Designing a nanobody against archaeal Pcc1

The starting design is a 119-residue nanobody that sits across the helices and a neighbouring strand of its target, the archaeal transcription factor Pcc1. All structures and outcomes here are computed predictions, not laboratory measurements.

Target sequence: MSSAPEAPKVRCTLRIEFPSNEEATRVHRAVELDNQGYVSTKVEGDAILAEIEASSLNSLLHTLDDLLSCTTLAEKIVTKKN

Starting nanobody: QVQLVESGGGLVQAGGSLRLSCAASGSISIIVLQGWYRQAPGKQRELVATITSFGRTNYADSVKGRFTISRDNAKNTVYLQMNSLKPEDTAVYYCRHFILEDGVVTLYWGQGTQVTVSS

This is the structural model for those sequences.
């Protein structure tokens, strides 16, 4: 019995639900424009699914900080247009 | 697994202040983002304030300069200090946290606490 140690990368997933597919799509477009390499996002129904990889926990947390800050900014913009 | 409990809501006169608390309990790993939302009758739930794990804050325009989000990591508690309250601040206030555990970021909501601002 053997298992290789996990590569020295950290990863996580998250699911962010929105009131509608339209809102999820608008937020996804805003987030996608800022994303590169570290973050994979897609829209499923009323939600955004994200997968994030980083070289360390600290880098993962910074990427999450940026992603979630961007999504909350997009939420504010959608609310104001009403 | 994780429970969020809000407290501190109530009835207050316009111009007054309230401090909301949101205590997290259960198997808490890493809290990535903590925040407050509110929903008034017949309206959509709106973002009020957020604070990230690195302390970056964000506020709705309608509350900037009046509300302050803060946290006490030792108590797993986030606060919303609400000053110069207006009748339009009347709503049920919910806390929302994103928590990283075992490679998954999970979103948690509290049950809500009523804030009523009389004119």
């Amino acid at each position: 019995m053997s298992s290789a140690p996990e590569a020295p990368k950290v990863r996580c997933t998250l699911r962010i639900e929105f009131p509608s597919n339209e809102e999820a799509t608008r937020v996804h477009r805003a987030v996608e424009l800022d994303n590169q390499g570290y973050v994979s996002t897609k829209v499923e129904g009323d939600a955004i699914l994200a997968e994030i990889e980083a070289s360390s926990l600290n880098s993962l947390l910074h990427t999450l900080d940026d992603l979630l800050s961007c999504t909350t900014l997009a939420e504010k913009i959608v609310t104001k247009k009403n | 697994q994780v429970q969020l409990v809000e407290s501190g809501g109530g009835l207050v006169q316009a111009g007054g202040s309230l401090r909301l608390s949101c205590a997290a309990s259960g198997s808490i790993s890493i809290i990535v983002l903590q925040g407050w939302y509110r929903q008034a009758p017949g309206k959509q739930r709106e973002l009020v304030a957020t604070i990230t794990s690195f302390g970056r804050t964000n506020y709705a325009d309608s509350v900037k300069g009046r509300f302050t989000i803060s946290r006490d990591n030792a108590k797993n508690t986030v606060y919303l200090q609400m000053n110069s309250l207006k009748p339009e601040d009347t709503a049920v206030y919910y806390c929302r946290h994103f928590i990283l555990e075992d490679g998954v970021v999970t979103l948690y909501w509290g049950q809500g606490t009523q804030v009523t601002v009389s004119s």

Residues are numbered sequentially along each chain, not by an antibody scheme. The binder's CDR1 loop rests on target Leu57, Leu61, Leu64 and Leu68, while CDR2 gathers around target Asp65. CDR3 forms backbone hydrogen bonds with target Thr13, and the framework reaches target Glu75 and Lys76. Every edit is made in the binder, and each round starts from, and is compared with, the best design so far.

Problem 1. Val104 in CDR3 only grazes target Thr13. What does Val104→Thr do?

Solution. Affinity is expected to stay about the same, and the edit is not kept. Threonine lightly touches target Cys12 and Thr13, suggesting that either of these similarly shaped side chains will serve.

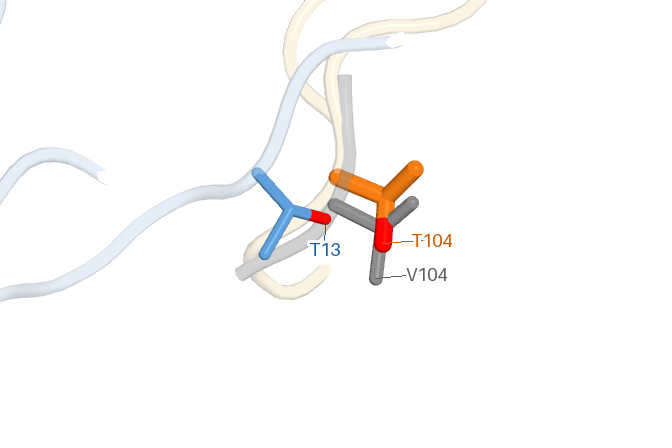
Val104→Thr beside target Thr13, with the old side chain gray, the new one orange and the target blue. Each close-up shows one of several predicted models, with close polar atoms joined by dashes; the discussion ignores those that don't recur across predictions.

Problem 2. Leu33 in CDR1 rests on target Leu68, and Phe54 in CDR2 covers target Leu61, His62 and Asp65. How does Leu33→Phe + Phe54→Val fare?

Solution. Little change in affinity is expected, so neither edit stays. Phe33 reaches target Ser69 as well as Leu68, while Val54 gives up most of the ring's contact. A gain at one position may offset a loss at the other.

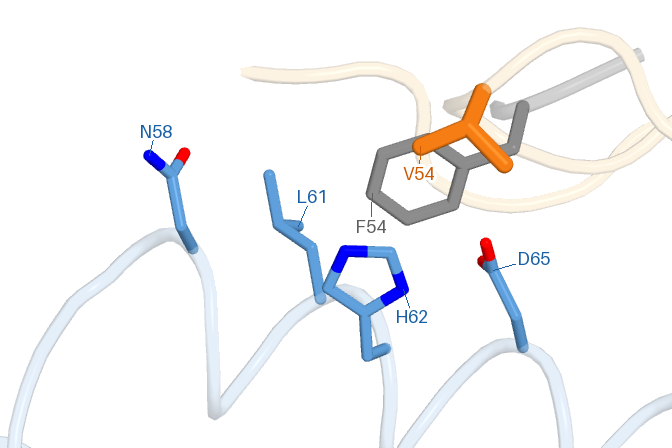
Phe54→Val near target Leu61, His62 and Asp65.

Problem 3. Gly103 in CDR3 pairs its backbone with that of target Thr13. What follows from Gly103→Lys?

Solution. The edit is expected to leave affinity much as it is, and is set aside. The pairing survives, probably because it needs no particular side chain.

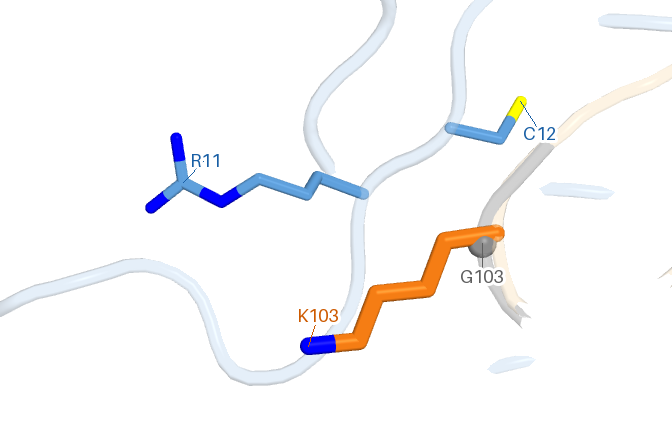
Gly103→Lys beside target Arg11 and Cys12.

Problem 4. Leu100 in CDR3 lies against target Cys12, and Gly103 bonds to target Thr13. What about Leu100→Met + Gly103→Ser?

Solution. Expected affinity holds steady, and the starting design stands. Met100 touches target Cys12 and Leu60, and Ser103 adds a hydrogen bond to the backbone of target Arg11. Binder Tyr37 loses its bond to target Glu75, which may cancel these gains.

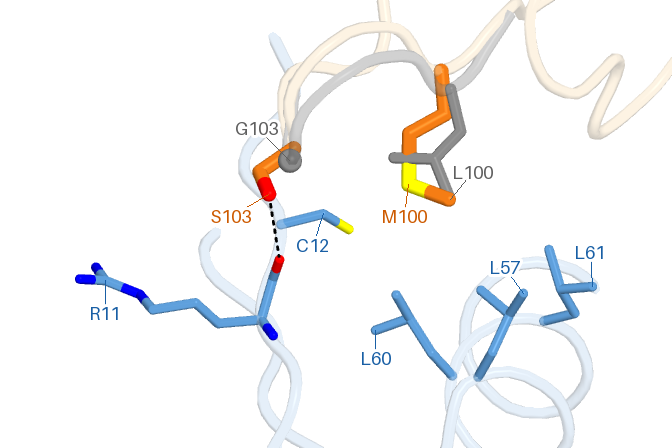
Leu100→Met + Gly103→Ser near target Arg11, Cys12 and Leu60.

Problem 5. Phe54 covers target Leu61, His62 and Asp65. Nearby in CDR2, Arg56 forms salt bridges with target Asp65 and Asp66 and a hydrogen bond with Ser69. What does Phe54→Thr + Arg56→Asn do?

Solution. The pair is expected to reduce affinity and is dropped. Thr54 hydrogen-bonds to target Asp65, but Asn56 finds no lasting partner. Small neutral groups seem a poor substitute for a ring and a positive charge on this acidic helix, though the two effects cannot be separated.

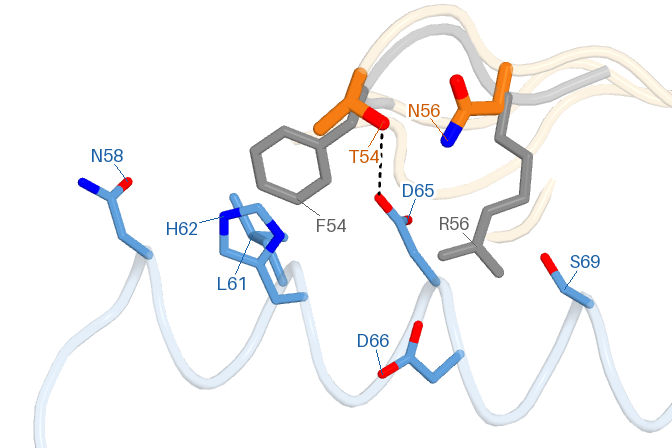
Phe54→Thr + Arg56→Asn facing target His62, Asp65, Asp66 and Ser69.

Problem 6. With Phe54 still on target Leu61, His62 and Asp65, what does Phe54→Val do alone?

Solution. It is expected to reduce affinity, so phenylalanine stays. Valine merely brushes target Asp65, and binder Thr52 and Arg56 lose their hydrogen bond and salt bridge to that residue. The ring probably supports its neighbours as well as covering the helix. By comparison, Phe33 appears to compensate in round 2.

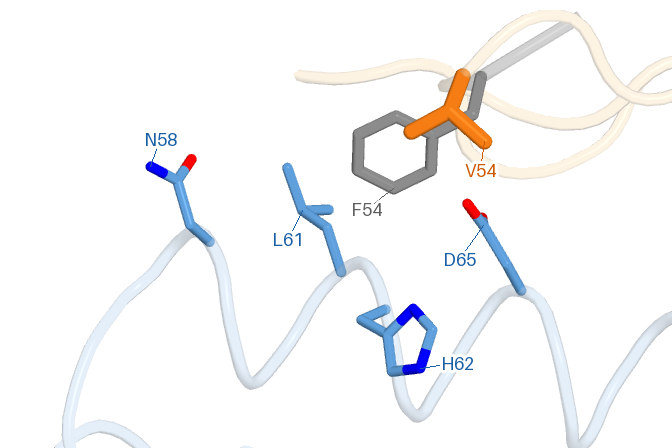
Phe54→Val alongside target Asn58, Leu61, His62 and Asp65.

Problem 7. Val32 in CDR1 contacts target Leu64 and Leu68, and Phe98 in CDR3 contacts target Ile16 and Leu68. How does Val32→Leu + Phe98→Thr fare?

Solution. These edits are expected to reduce affinity sharply and are discarded. The nanobody can no longer be placed reliably on the target. Losing a ring from this hydrophobic patch, crowding it with leucine, or both could be responsible.

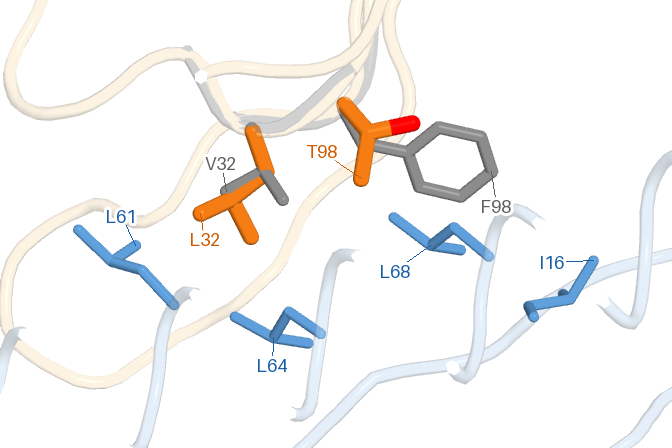
Val32→Leu + Phe98→Thr overlaid on the earlier pose, near target Ile16, Leu64 and Leu68.

Problem 8. Leu100 leans on target Cys12. What happens with Leu100→Gly?

Solution. A large loss of affinity is expected, and leucine is retained. No dependable binding arrangement emerges. Glycine removes a hydrophobic side chain and adds flexibility, either of which might unsettle CDR3.

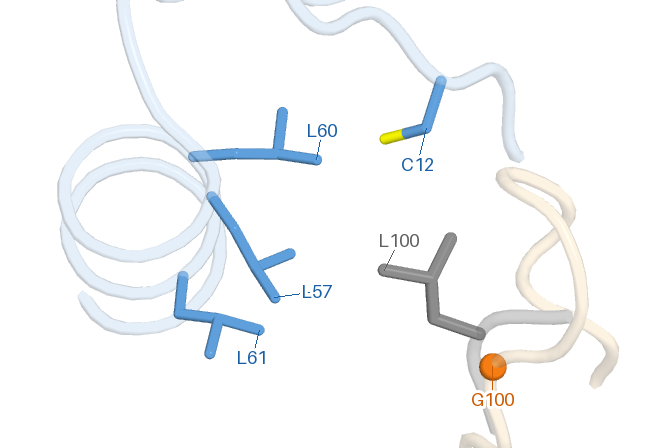
Leu100→Gly overlaid on the earlier pose, near target Cys12, Leu57, Leu60 and Leu61.

Problem 9. Phe54 lies over target Leu61, His62 and Asp65. Val105 in CDR3 pairs with the backbone of target Thr13 and nestles against Leu14 and Leu64. What does Phe54→Trp + Val105→Ala do?

Solution. The combination is expected to reduce affinity greatly and is rejected. Its position on the target is uncertain. Tryptophan may be too bulky, or alanine too small to fill the space by the leucines.

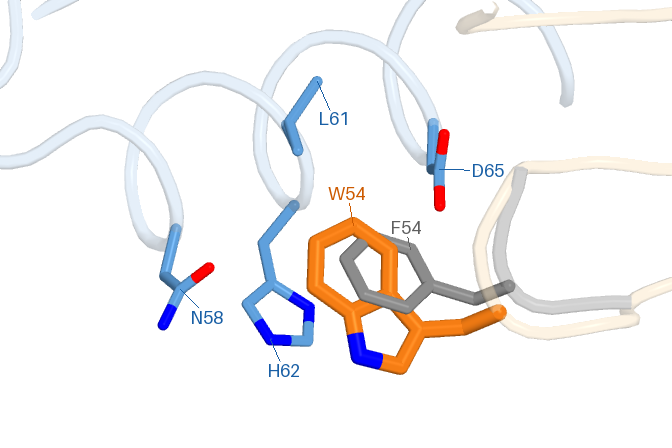
Phe54→Trp near target Leu61, His62 and Asp65.

Problem 10. Binder Asn58 in CDR2 skims target Thr72, Leu73 and Lys76. What follows from Asn58→Ile?

Solution. This edit is expected to enhance affinity and is carried forward. Ile58 settles against target Ser69, Thr72 and Leu73, while binder Asp61 gains a salt bridge to target Lys76. A branched hydrophobic side chain likely suits this partly nonpolar surface better than an amide does.

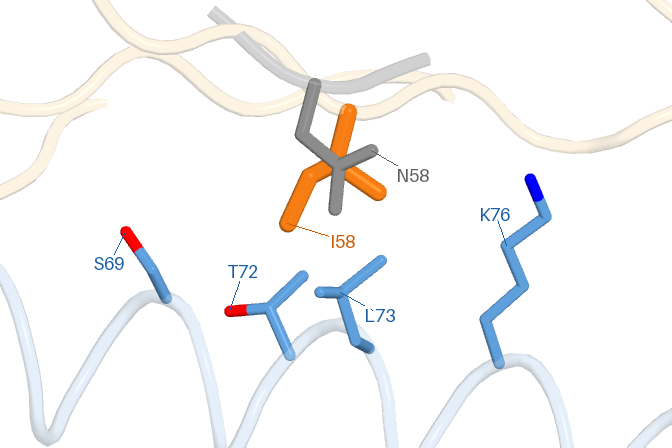
Asn58→Ile facing target Ser69, Thr72, Leu73 and Lys76.

Problem 11. Leu107 in CDR3 has no consistent contact with the target. What does Leu107→Gln do?

Solution. Glutamine is expected to enhance affinity, and it joins Ile58 in the best design so far. It lies against target Glu17 and hydrogen-bonds to both its side chain and its backbone. Binder Arg96 also bonds to that backbone. The amide apparently engages polar groups on the strand that leucine cannot use.

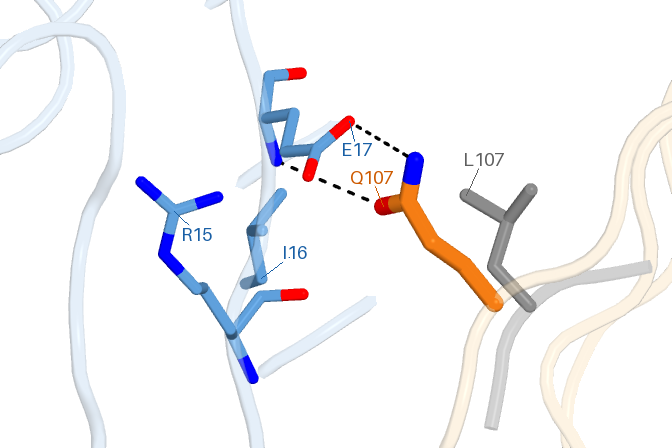
Leu107→Gln beside target Arg15, Ile16 and Glu17.

Problem 12. Leu100 now only brushes target Cys12, Leu57, Leu60, Leu61 and Leu64. How does Leu100→Phe fare?

Solution. No clear shift in affinity is expected, and the edit is left out. The ring sits more closely on target Cys12, Leu57 and Leu60, but binder Ile30 loses target Leu57, so one contact may simply replace another.

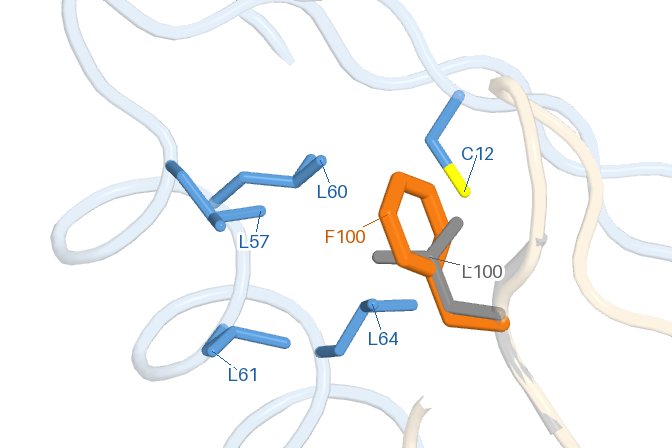
Leu100→Phe among target Cys12, Leu57, Leu60, Leu61 and Leu64.

Problem 13. Phe54 covers target Leu61, His62 and Asp65, with a backbone hydrogen bond to the last. Arg96 in CDR3 bonds to the backbone of target Glu17. What about Phe54→Thr + Arg96→Gly?

Solution. Together they are expected to reduce affinity steeply, and neither is kept. Thr54 holds only target Asp65, Gly96 has no stable contact, and binder Thr50 and Ile58 lose target Thr72 and Leu73, respectively. Weakening the helix and strand contacts at once may explain the size of the loss.

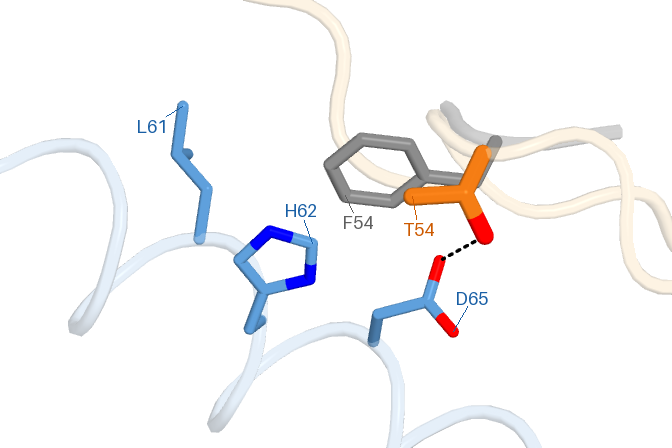
Phe54→Thr near target Leu61, His62 and Asp65.

Problem 14. Leu33 rests on target Leu68, and Ser53 in CDR2 just reaches target Asp65. What does Leu33→Tyr + Ser53→Leu do?

Solution. The pair is expected to enhance affinity, and both edits are carried forward. Tyr33 keeps target Leu68 and hydrogen-bonds to Thr72. Leu53 meets target Leu61 and bonds through its backbone to Asp65. Either the new hydrogen bonds or the added hydrophobic cover could account for the gain.

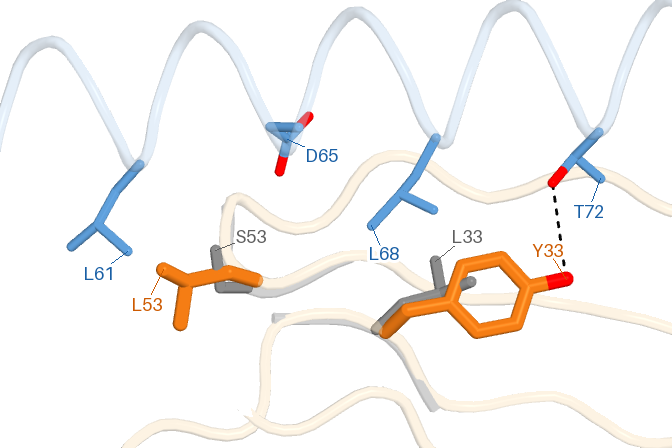
Leu33→Tyr + Ser53→Leu facing target Leu61, Asp65, Leu68 and Thr72.

Problem 15. Leu100 grazes target Cys12 and the nearby leucines, while Val105 bonds to target Thr13 and touches Leu14 and Leu64. What follows from Leu100→Tyr + Val105→Asp?

Solution. This variant is expected to reduce affinity severely and is dropped. The model finds no convincing placement for it. Since position 100 accepts a ring in round 12, burying aspartate's charge among leucines is the likelier cause, although neither edit is tested alone.

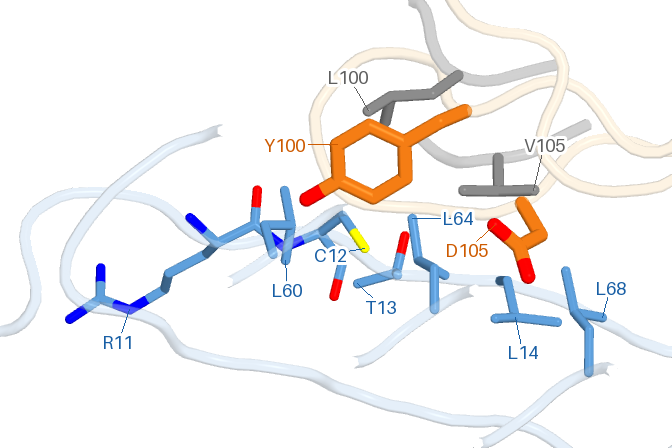
Leu100→Tyr + Val105→Asp overlaid on the earlier pose, near target Cys12, Thr13, Leu14 and Leu64.

Problem 16. Tyr33 contacts target Leu68 and Thr72, and Leu100 remains loosely against target Cys12 and the nearby leucines. How does Tyr33→Gly + Leu100→Phe fare?

Solution. Affinity is expected to be roughly unchanged, so the pair is not adopted. Gly33 scarcely reaches target Leu68, while Phe100 presses on target Cys12, Leu57 and Leu60. Either Phe100 compensates, or Tyr33 contributes little and Leu53 matters more in round 14.

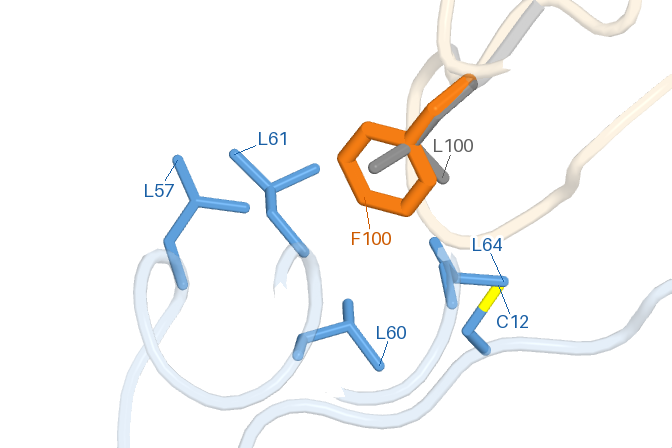
Leu100→Phe near target Cys12, Leu57 and Leu60.

Problem 17. Phe98 sits on target Ile16 and Leu68, and Val104 grazes target Thr13. What does Phe98→Thr + Val104→Thr do?

Solution. The edits are expected to reduce affinity greatly and are discarded. Thr98 makes no lasting contact, Thr104 still grazes target Thr13, and binder Arg96 and Gln107 lose their hydrogen bonds to target Glu17. Because Val104→Thr alone is neutral in round 1, the missing ring is the probable cause, which also fits round 7.

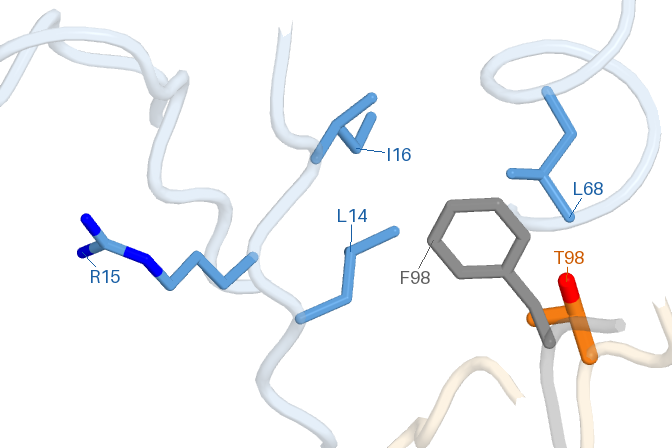
Phe98→Thr near target Leu14, Arg15, Ile16 and Leu68.

The best design overall comes from round 14 and carries Leu33→Tyr + Ser53→Leu + Asn58→Ile + Leu107→Gln. Together these edits are expected to enhance affinity greatly over the start, and the interface is predicted with confidence.

Final nanobody: QVQLVESGGGLVQAGGSLRLSCAASGSISIIVYQGWYRQAPGKQRELVATITLFGRTIYADSVKGRFTISRDNAKNTVYLQMNSLKPEDTAVYYCRHFILEDGVVTQYWGQGTQVTVSS

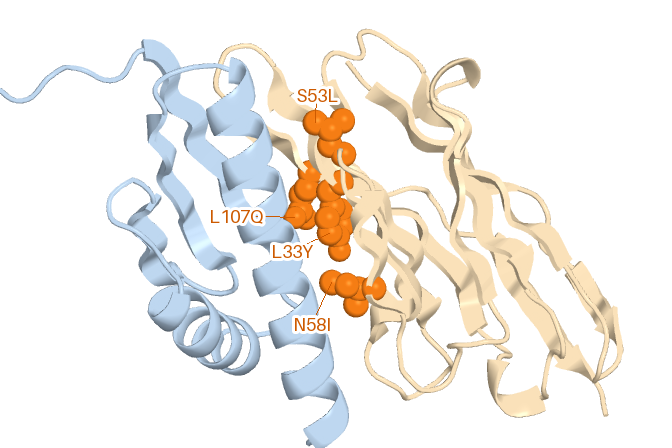
The final complex, with the target pale blue, the binder pale orange and the side chains that differ from the start as orange spheres.

The predictions favor a binder with a hydrophobic centre: Phe98 between target Ile16 and Leu68, Val105 against target Leu14 and Leu64, and a sizeable nonpolar side chain at position 100. Along the target's helical surface, they favor Phe54 and probably Leu53 over target Leu61, positive Arg56 beside target Asp65 and Asp66, and hydrophobic Ile58 by target Thr72 and Leu73. Along the strand, they favor backbone pairing with target Thr13 and hydrogen bonds from Gln107 and Arg96 to target Glu17.

Binder positions 33, 103 and 104 appear more tolerant. The predictions argue against glycine at 100, against shrinking the rings at 54 or 98 and, on the evidence of paired edits only, against a small or charged residue at 105 or removing the arginines at 56 and 96.